# Shaping a nanobody against a DUF2007 domain-containing protein

Target, a DUF2007 domain-containing protein from Clostridia (possibly just one domain of it): MEWVKLASVRNDLEADLLGGLLDGEGIPVQKKYPRAGQYLKVFLGPVVEVEVWVPVARKEEARRVLEVFLDANPS

Starting binder, a nanobody (VHH): EVQLVESGGGLVQPGGSLRLSCAASGYTLLDITLGWYRQAPGKGREFVAAIDYDGSANYADSVKGRFTISRDNSKNTVYLQMNSLRAEDTAVYYCAAALYEDDPPRYWGQGTQVTVSS

A model of the two together, with the target as the first chain:
């Protein structure tokens, strides 16, 4: 199963909200934390970039879910 | 929903400079493409410049070398530095955001007027 990045979001809450919508449509989801290593260097609250990945075969369907998410989510 | 708010427009003499700002809010995406378009009176909206999250910038030929787009991801703001302004640069300047690299912008600001006049 090949995976493609659907979007990068600013925090884990937004990633979980988007992931929940994708899961509700039966689209498999993986989260990746490309900057997770920065947590190990400092005590500060991290700037958490979360990548949301979906199967390539579901990419176009997932994009439509993303568009609904962005139009409905005011934050 | 995504909101884009432009500022920095105004009246300037030919050869002058202006810096436009666009504050993005209500967004959740880090990797959207932000850009500037402009519309002169009686004309269609034309592309000016765009910048990806990684800082890769593209310009229309008509502004290349005079305008510089930049992005401050910590402030979620994109800037357009306009130098050597000419009368033909007079237009309403719109901030725009595209979700996908190949797609037209999905979100637009309300615009800020730039007038280049003696």
């Amino acid at each position: 199963m090949e995976w493609v990045k659907l979007a990068s979001v600013r925090n884990d809450l937004e990633a979980d909200l988007l992931g929940g919508l994708l899961d509700g449509e039966g689209i498999p989801v993986q989260k990746k934390y490309p900057r997770a290593g920065q947590y190990l260097k400092v005590f500060l609250g991290p700037v958490v970039e979360v990548e949301v990945w979906v199967p390539v075969a579901r990419k176009e369907e997932a994009r439509r879910v993303l568009e609904v998410f962005l139009d409905a989510n005011p934050s | 929903e995504v909101q884009l708010v432009e500022s920095g427009g105004g009246l300037v003499q030919p050869g002058g400079s202006l810096r436009l700002s666009c504050a993005a809010s209500g967004y959740t995406l880090l990797d959207i493409t932000l850009g500037w378009y402009r519309q002169a009176p009686g004309k269609g909206r034309e592309f000016v410049a765009a910048i990806d999250y990684d800082g890769s910038a593209n310009y229309a030929d008509s502004v290349k070398g005079r305008f510089t787009i930049s992005r401050d991801n910590s402030k979620n703001t994109v800037y357009l530095q306009m130098n050597s302004l000419r009368a033909e640069d007079t237009a309403v300047y719109y901030c725009a955001a595209a979700l996908y690299e190949d797609d037209p912008p999905r979100y637009w600001g309300q615009g800020t007027q730039v007038t280049v006049s003696s």

The modelled site on the target included a strand from Lys5 to Val9, loop residues such as Arg10, Arg35 and Glu49, and helical surfaces from Glu14 to Leu18 and from Glu60 to Asp71. It mixed charged side chains with hydrophobic ones such as Leu66, Phe69 and Leu70. Numbering is sequential along each chain and follows no antibody scheme. All structures and effects on binding were computed, not measured, with an interface score deciding each comparison.

## Round 1: G26Y

Binder Gly26, in CDR1, became tyrosine. The starting design could not be placed reliably on the target, so the glycine had no assignable contacts. The variant ranked better and became the best design so far. Tyr26 made no consistent contact, so the contacts did not explain the gain. Replacing a flexible glycine may have steadied the loop.

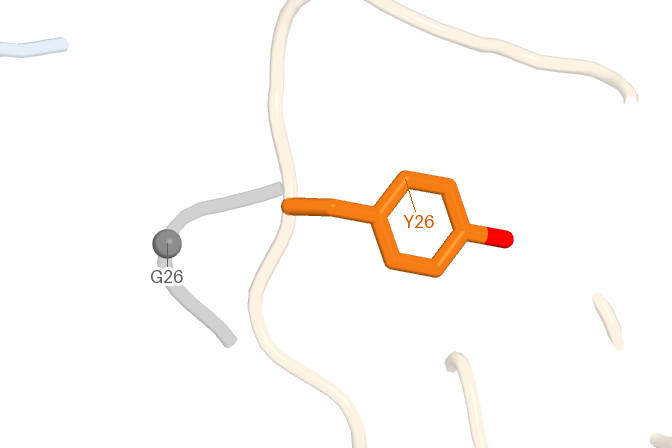
G26Y, with the old binder laid onto the new pose, is shown in gray (old) and orange (new), with no target residue (blue in close-ups) near enough to draw. Dashes in these pictures mark polar contacts in a single prediction; the discussion ignores those that don't recur across predictions.

## Round 2: D31E and Y100L

Binder Asp31 (CDR1) formed a salt bridge with target Lys5, rested against Ser8 and hydrogen-bonded to its backbone. Binder Tyr100 (CDR3) lay against target Arg63 and Leu66, with hydrogen bonds to Glu67 and the Arg63 backbone. With glutamate and leucine in their places, the design ranked far worse and had no reliable pose. Either the longer acid or the missing ring could have been responsible.

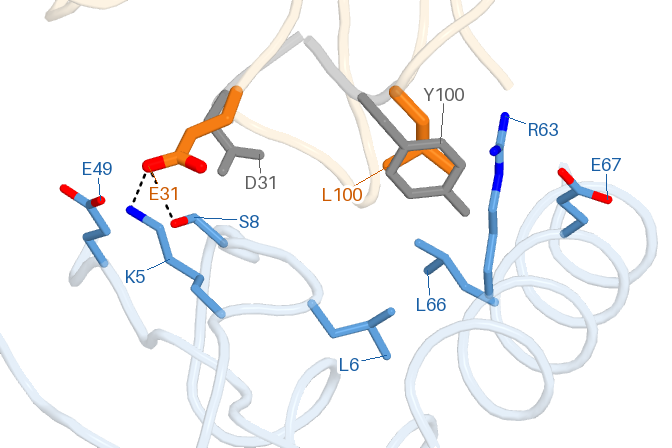
D31E and Y100L are shown with target Lys5, Ser8, Arg63, Leu66 and Glu67.

## Round 3: T28I

Binder Thr28 (CDR1) touched target Val9, Glu14 and Leu70, hydrogen-bonded to Glu14 and paired its backbone with that of Arg10. Isoleucine was predicted to weaken binding. It kept the backbone bond and the packing against Val9 and Glu14, but lost Leu70 and the Glu14 hydrogen bond. Binder Tyr27 and Leu30 also lost contact with target Glu14 and Val47, respectively, suggesting that the bulkier branched residue shifted the loop.

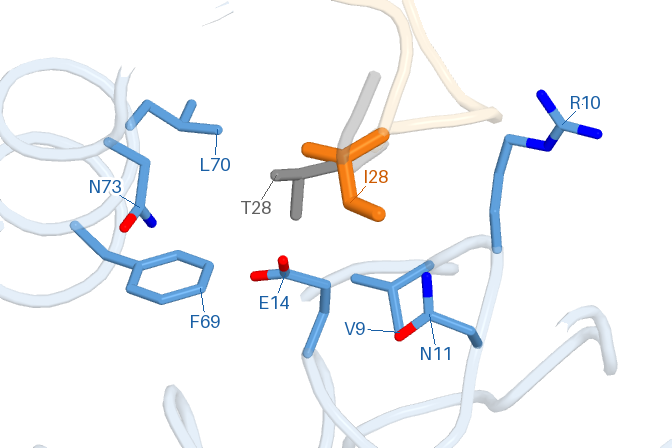
T28I is shown with target Val9, Arg10, Glu14 and Leu70.

## Round 4: Y26F

This substitution removed the hydroxyl from binder Tyr26, which had no regular partner on the target. The result was inferior by the score, although Phe26 now touched target Pro74 and Ser75. The hydroxyl apparently mattered, for reasons these contacts did not reveal.

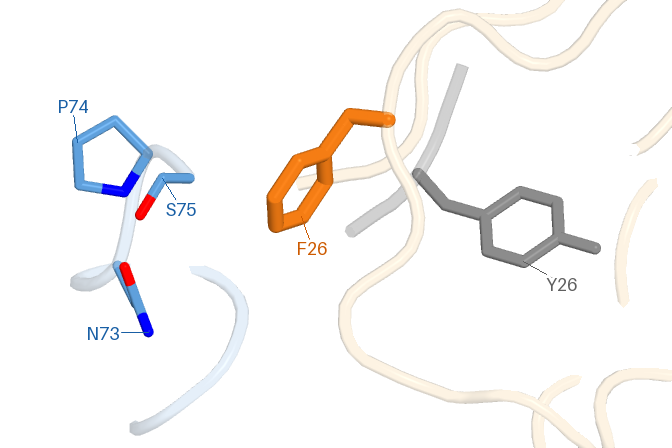
Y26F is shown with target Asn73, Pro74 and Ser75.

## Round 5: Y107N

Binder Tyr107 (CDR3) hydrogen-bonded to target Asp71. Changing it to asparagine was expected to reduce affinity greatly, and no dependable complex emerged. Asparagine can also donate hydrogen bonds, but it was probably too short to reach the acid, and the lost ring may have supported the loop.

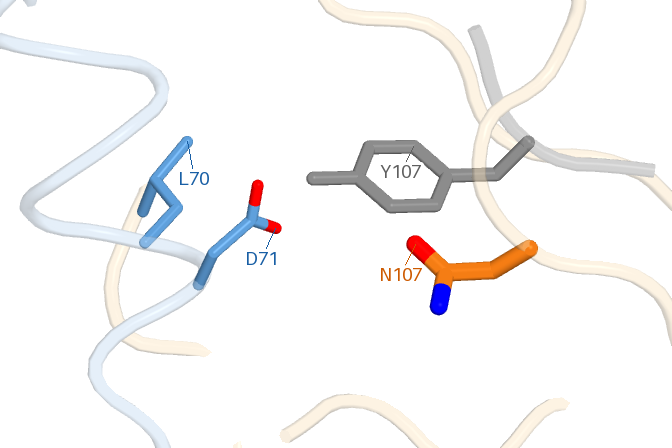
Y107N is shown with target Leu70 and Asp71.

## Round 6: T28D

Aspartate replaced binder Thr28, which sat against target Val9 and Leu70 and hydrogen-bonded to Glu14. The design ranked far worse, and its placement became uncertain. A negative charge was probably unwelcome between a glutamate and hydrophobic side chains.

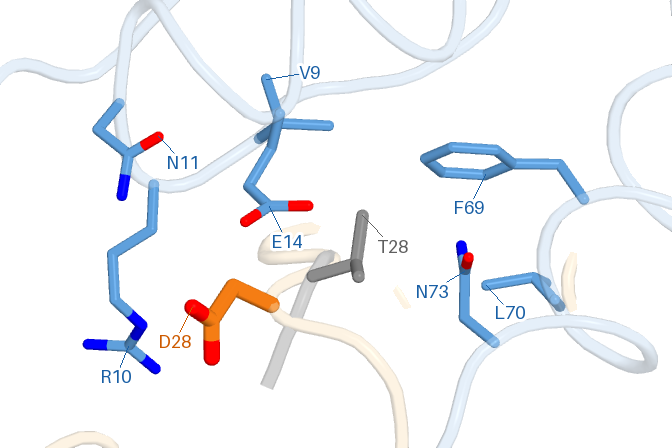
T28D is shown with target Val9, Glu14, Phe69 and Leu70.

## Round 7: D31S and Y100F

Binder Asp31, the salt-bridge partner of target Lys5, became serine, while binder Tyr100, hydrogen-bonded to target Arg63 and Glu67, became phenylalanine. Predicted binding was about unchanged, and the best design so far still carried only G26Y.

Ser31 lost the salt bridge but touched target Ala7 and Ser8, bonding to the Ser8 backbone through both its side chain and its backbone. Phe100 stayed against target Arg63 and Leu66 without the hydrogen bonds. The lost polar interactions therefore seemed dispensable or replaceable.

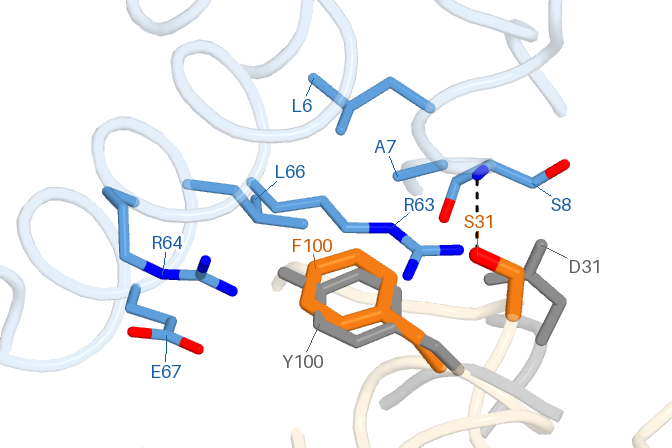
D31S and Y100F are shown with target Ala7, Ser8, Arg63, Leu66 and Glu67.

## Round 8: L29I and Y100K

Binder Leu29 (CDR1), which touched target Leu70, became isoleucine, and binder Tyr100, lying on target Arg63 and Leu66, became lysine. The pair was predicted to weaken binding sharply and gave no trustworthy pose. Lysine may have been repelled by Arg63, or isoleucine's branching may have fitted poorly; the effects could not be separated.

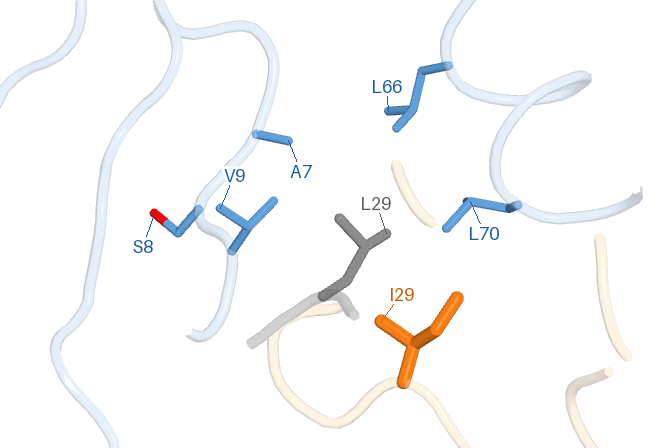
L29I, with the variant laid onto the earlier design's pose, is shown with target Val9, Leu66 and Leu70.

## Round 9: Y53R

Binder Tyr53 (CDR2) had no persistent contact with the target. Arginine here was expected to enhance affinity, and Y53R joined G26Y in the best design so far. Arg53 formed a salt bridge with target Glu49. That pairing apparently outweighed both the nearby positive charge of target Arg35 and the loss of contact between binder Leu30 and target Val47.

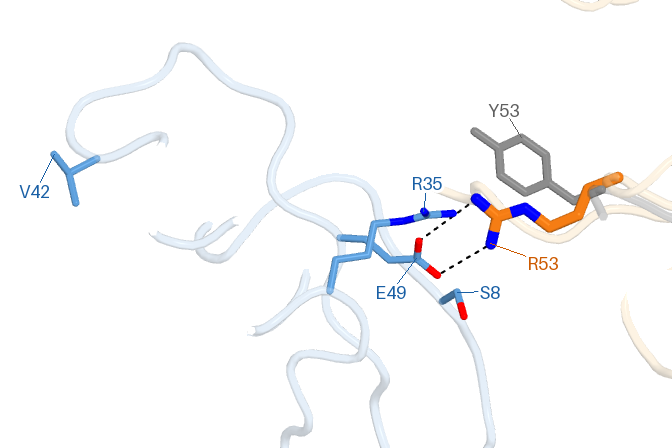
Y53R is shown with target Ser8, Arg35, Val42 and Glu49.

## Round 10: T28S and L99G

Binder Thr28 now touched target Phe69 as well as Val9, Glu14 and Leu70, and binder Leu99 (CDR3) also leaned on Leu70. Shrinking them to serine and glycine made the design far inferior by the score, with no well-defined pose. Both substitutions removed nonpolar surface near Leu70, and glycine may also have loosened CDR3, but neither could be blamed alone.

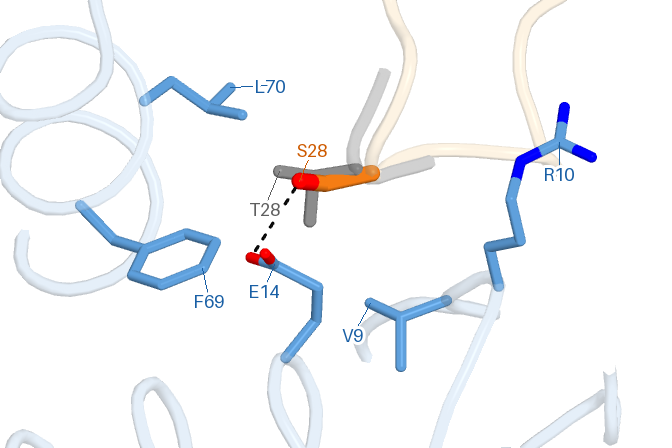
T28S is shown with target Val9, Glu14, Phe69 and Leu70.

## Round 11: L99F

Binder Leu99, resting on target Leu70, was enlarged to phenylalanine. This variant ranked far worse. Phe99 still reached Leu70, but binder Tyr100 lost its hydrogen bonds to target Arg63 and Glu67, and binder Tyr27 parted from target Glu14. Since round 7 had tolerated losing those bonds, their loss here probably signalled a broader misfit caused by the larger residue.

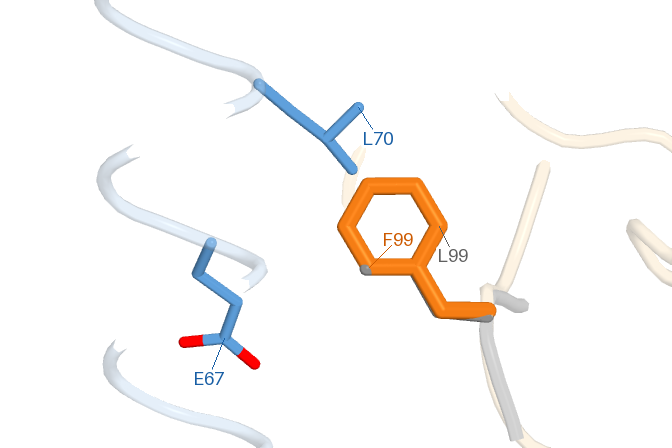
L99F is shown with target Glu67 and Leu70.

## Round 12: Y100T

Threonine replaced binder Tyr100, which engaged target Arg63, Leu66 and Glu67. A large reduction in affinity was expected. Thr100 made no lasting contact, presumably being too short to reach the helix. This single substitution showed that position 100 mattered in its own right.

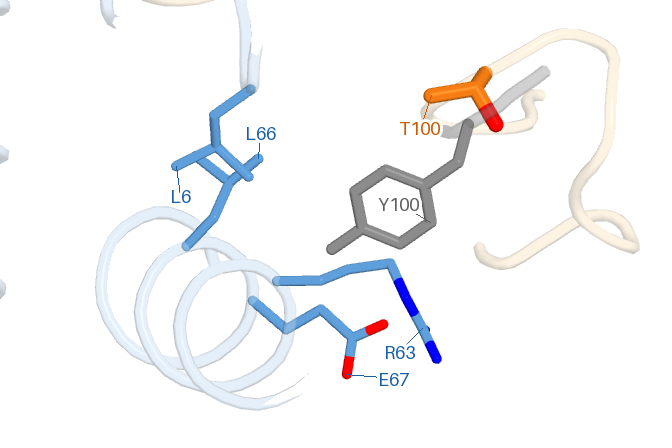
Y100T is shown with target Leu6, Arg63, Leu66 and Glu67.

## Round 13: Y100F

Here binder Tyr100, hydrogen-bonded to target Glu67 and the Arg63 backbone, lost only its hydroxyl. The design ranked about the same and was not carried forward. Phe100 kept the packing against Arg63 and Leu66, suggesting that the ring supplied most of tyrosine's value. Read alongside round 7, this implied that D31S had also been roughly neutral.

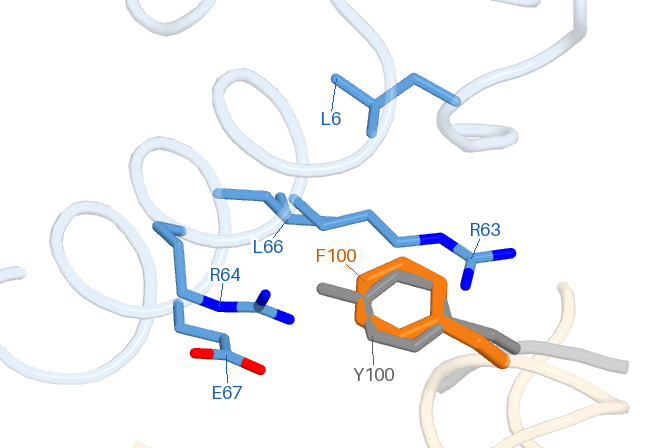
Y100F is shown with target Leu6, Arg63, Leu66 and Glu67.

## Round 14: T28I and Y100Q

Isoleucine replaced binder Thr28, hydrogen-bonded to target Glu14, and glutamine replaced binder Tyr100, beside target Arg63, Leu66 and Glu67. Together they were predicted to weaken binding greatly.

Ile28 kept threonine's packing and added target Asn73 but lost the Glu14 hydrogen bond, while Gln100 touched only Arg63. Binder Leu99 gained contact with target Glu67, and binder Tyr27 lost target Glu14. Given rounds 3 and 12, both substitutions plausibly contributed.

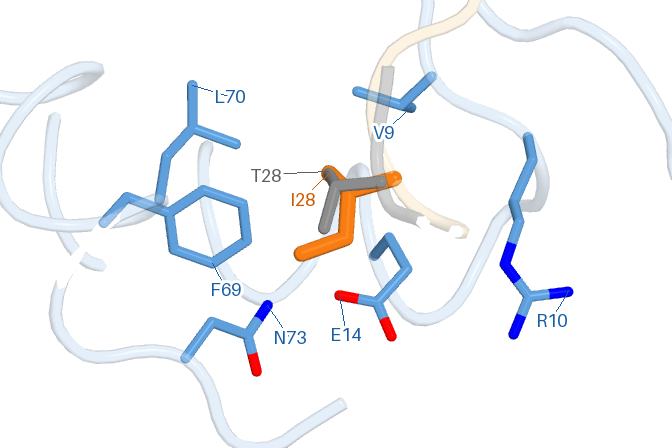
T28I is shown with target Val9, Glu14, Phe69, Leu70 and Asn73.

## Round 15: Y100R and D103A

Binder Tyr100, on target Arg63 and Leu66, became arginine, and binder Asp103 (CDR3), which only grazed Arg63, became alanine. By the score, the variant was far inferior. Arg100 still touched Arg63 but lost Leu66 and the hydrogen bonds, and Ala103 had no stable contact. Repulsion between Arg100 and nearby target Lys59 and Arg63 was a likely factor, although D103A may have added to the cost.

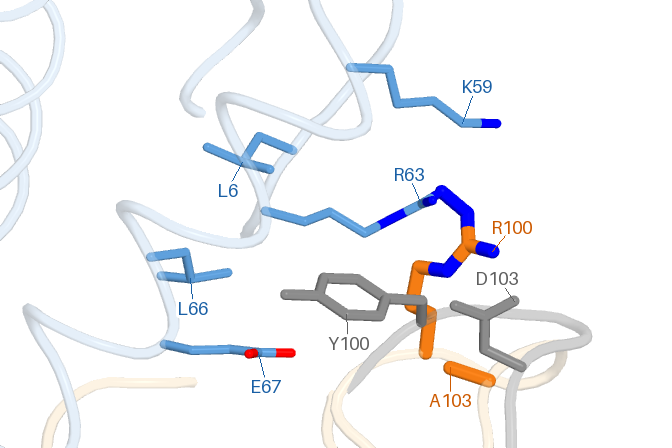
Y100R and D103A are shown with target Lys59, Arg63, Leu66 and Glu67.

## Round 16: T28M and Y100W

Binder Thr28, among target Val9, Glu14, Phe69 and Leu70, became methionine, and binder Tyr100, against target Arg63, Leu66 and Glu67, became tryptophan. The pair was predicted to strengthen binding, and both were kept.

Met28 gave up threonine's hydrogen bonds and lay against target Glu14 and Leu18. Trp100 covered target Leu6, Arg63, Leu66 and Glu67 and hydrogen-bonded to Glu67. Binder Asp31 gained a hydrogen bond to target Ser8, while binder Tyr27 stopped packing against target Arg10 and Glu14. The broader ring may have filled its site better, and flexible methionine may have fitted where branched isoleucine did not, but neither was tested alone.

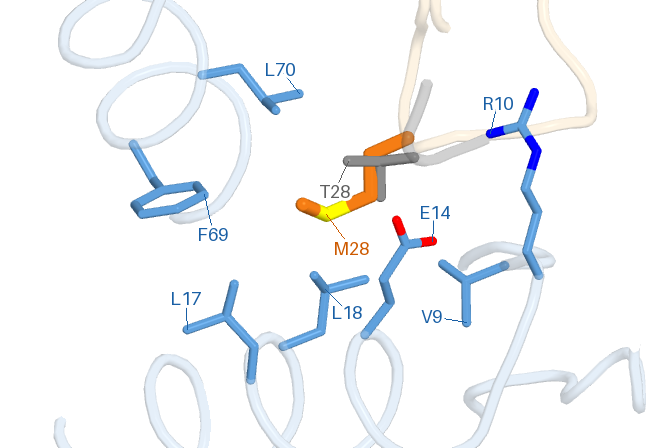
T28M is shown with target Val9, Glu14, Leu18, Phe69 and Leu70.

## The resulting design

The overall best design carried G26Y, T28M, Y53R and Y100W. It ranked far better than the start, and its interface was predicted with moderate confidence.

Final sequence: EVQLVESGGGLVQPGGSLRLSCAASYYMLLDITLGWYRQAPGKGREFVAAIDRDGSANYADSVKGRFTISRDNSKNTVYLQMNSLRAEDTAVYYCAAALWEDDPPRYWGQGTQVTVSS

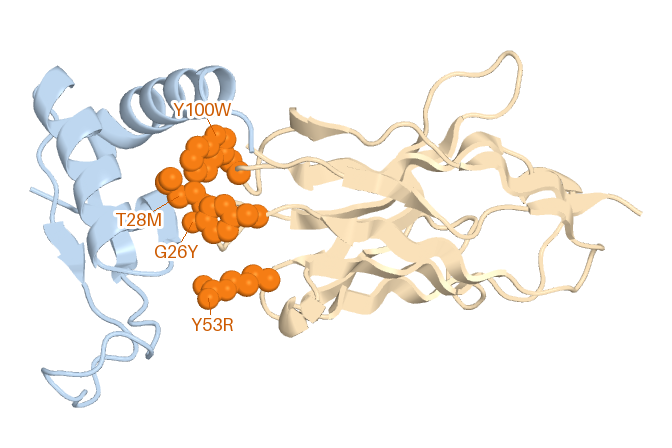
The whole final complex is shown with the target pale blue, the binder pale orange and the side chains that differ from the start as orange spheres.

## What this target wants from a binder

In CDR3, the predictions favored an aromatic residue at binder position 100, against target Arg63 and Leu66. Tyrosine and phenylalanine were about equal, and tryptophan featured in the best design. They also favored binder Leu99 on target Leu70 and binder Tyr107 reaching target Asp71. In the final model, binder Asp102 and Asp103 formed salt bridges with target Arg63 and Arg64, respectively, and binder Arg106 with target Glu67 and Asp71, though none was tested alone.

In CDR1, the predictions favored Tyr26, which in the final model touched target Arg10 and hydrogen-bonded to Glu14. Position 28 suited threonine, or methionine alongside Trp100. Binder Leu29 lay on target Leu66 and Leu70, binder Leu30 paired with the target strand at Ser8, and position 31 accepted aspartate or serine. In CDR2, arginine was favored at position 53, facing target Glu49.

The predictions argued against aspartate or isoleucine at binder position 28, phenylalanine at 26 or 99, and asparagine at 107. Every design without an aromatic ring at 100 ranked far worse, although most also carried a second substitution.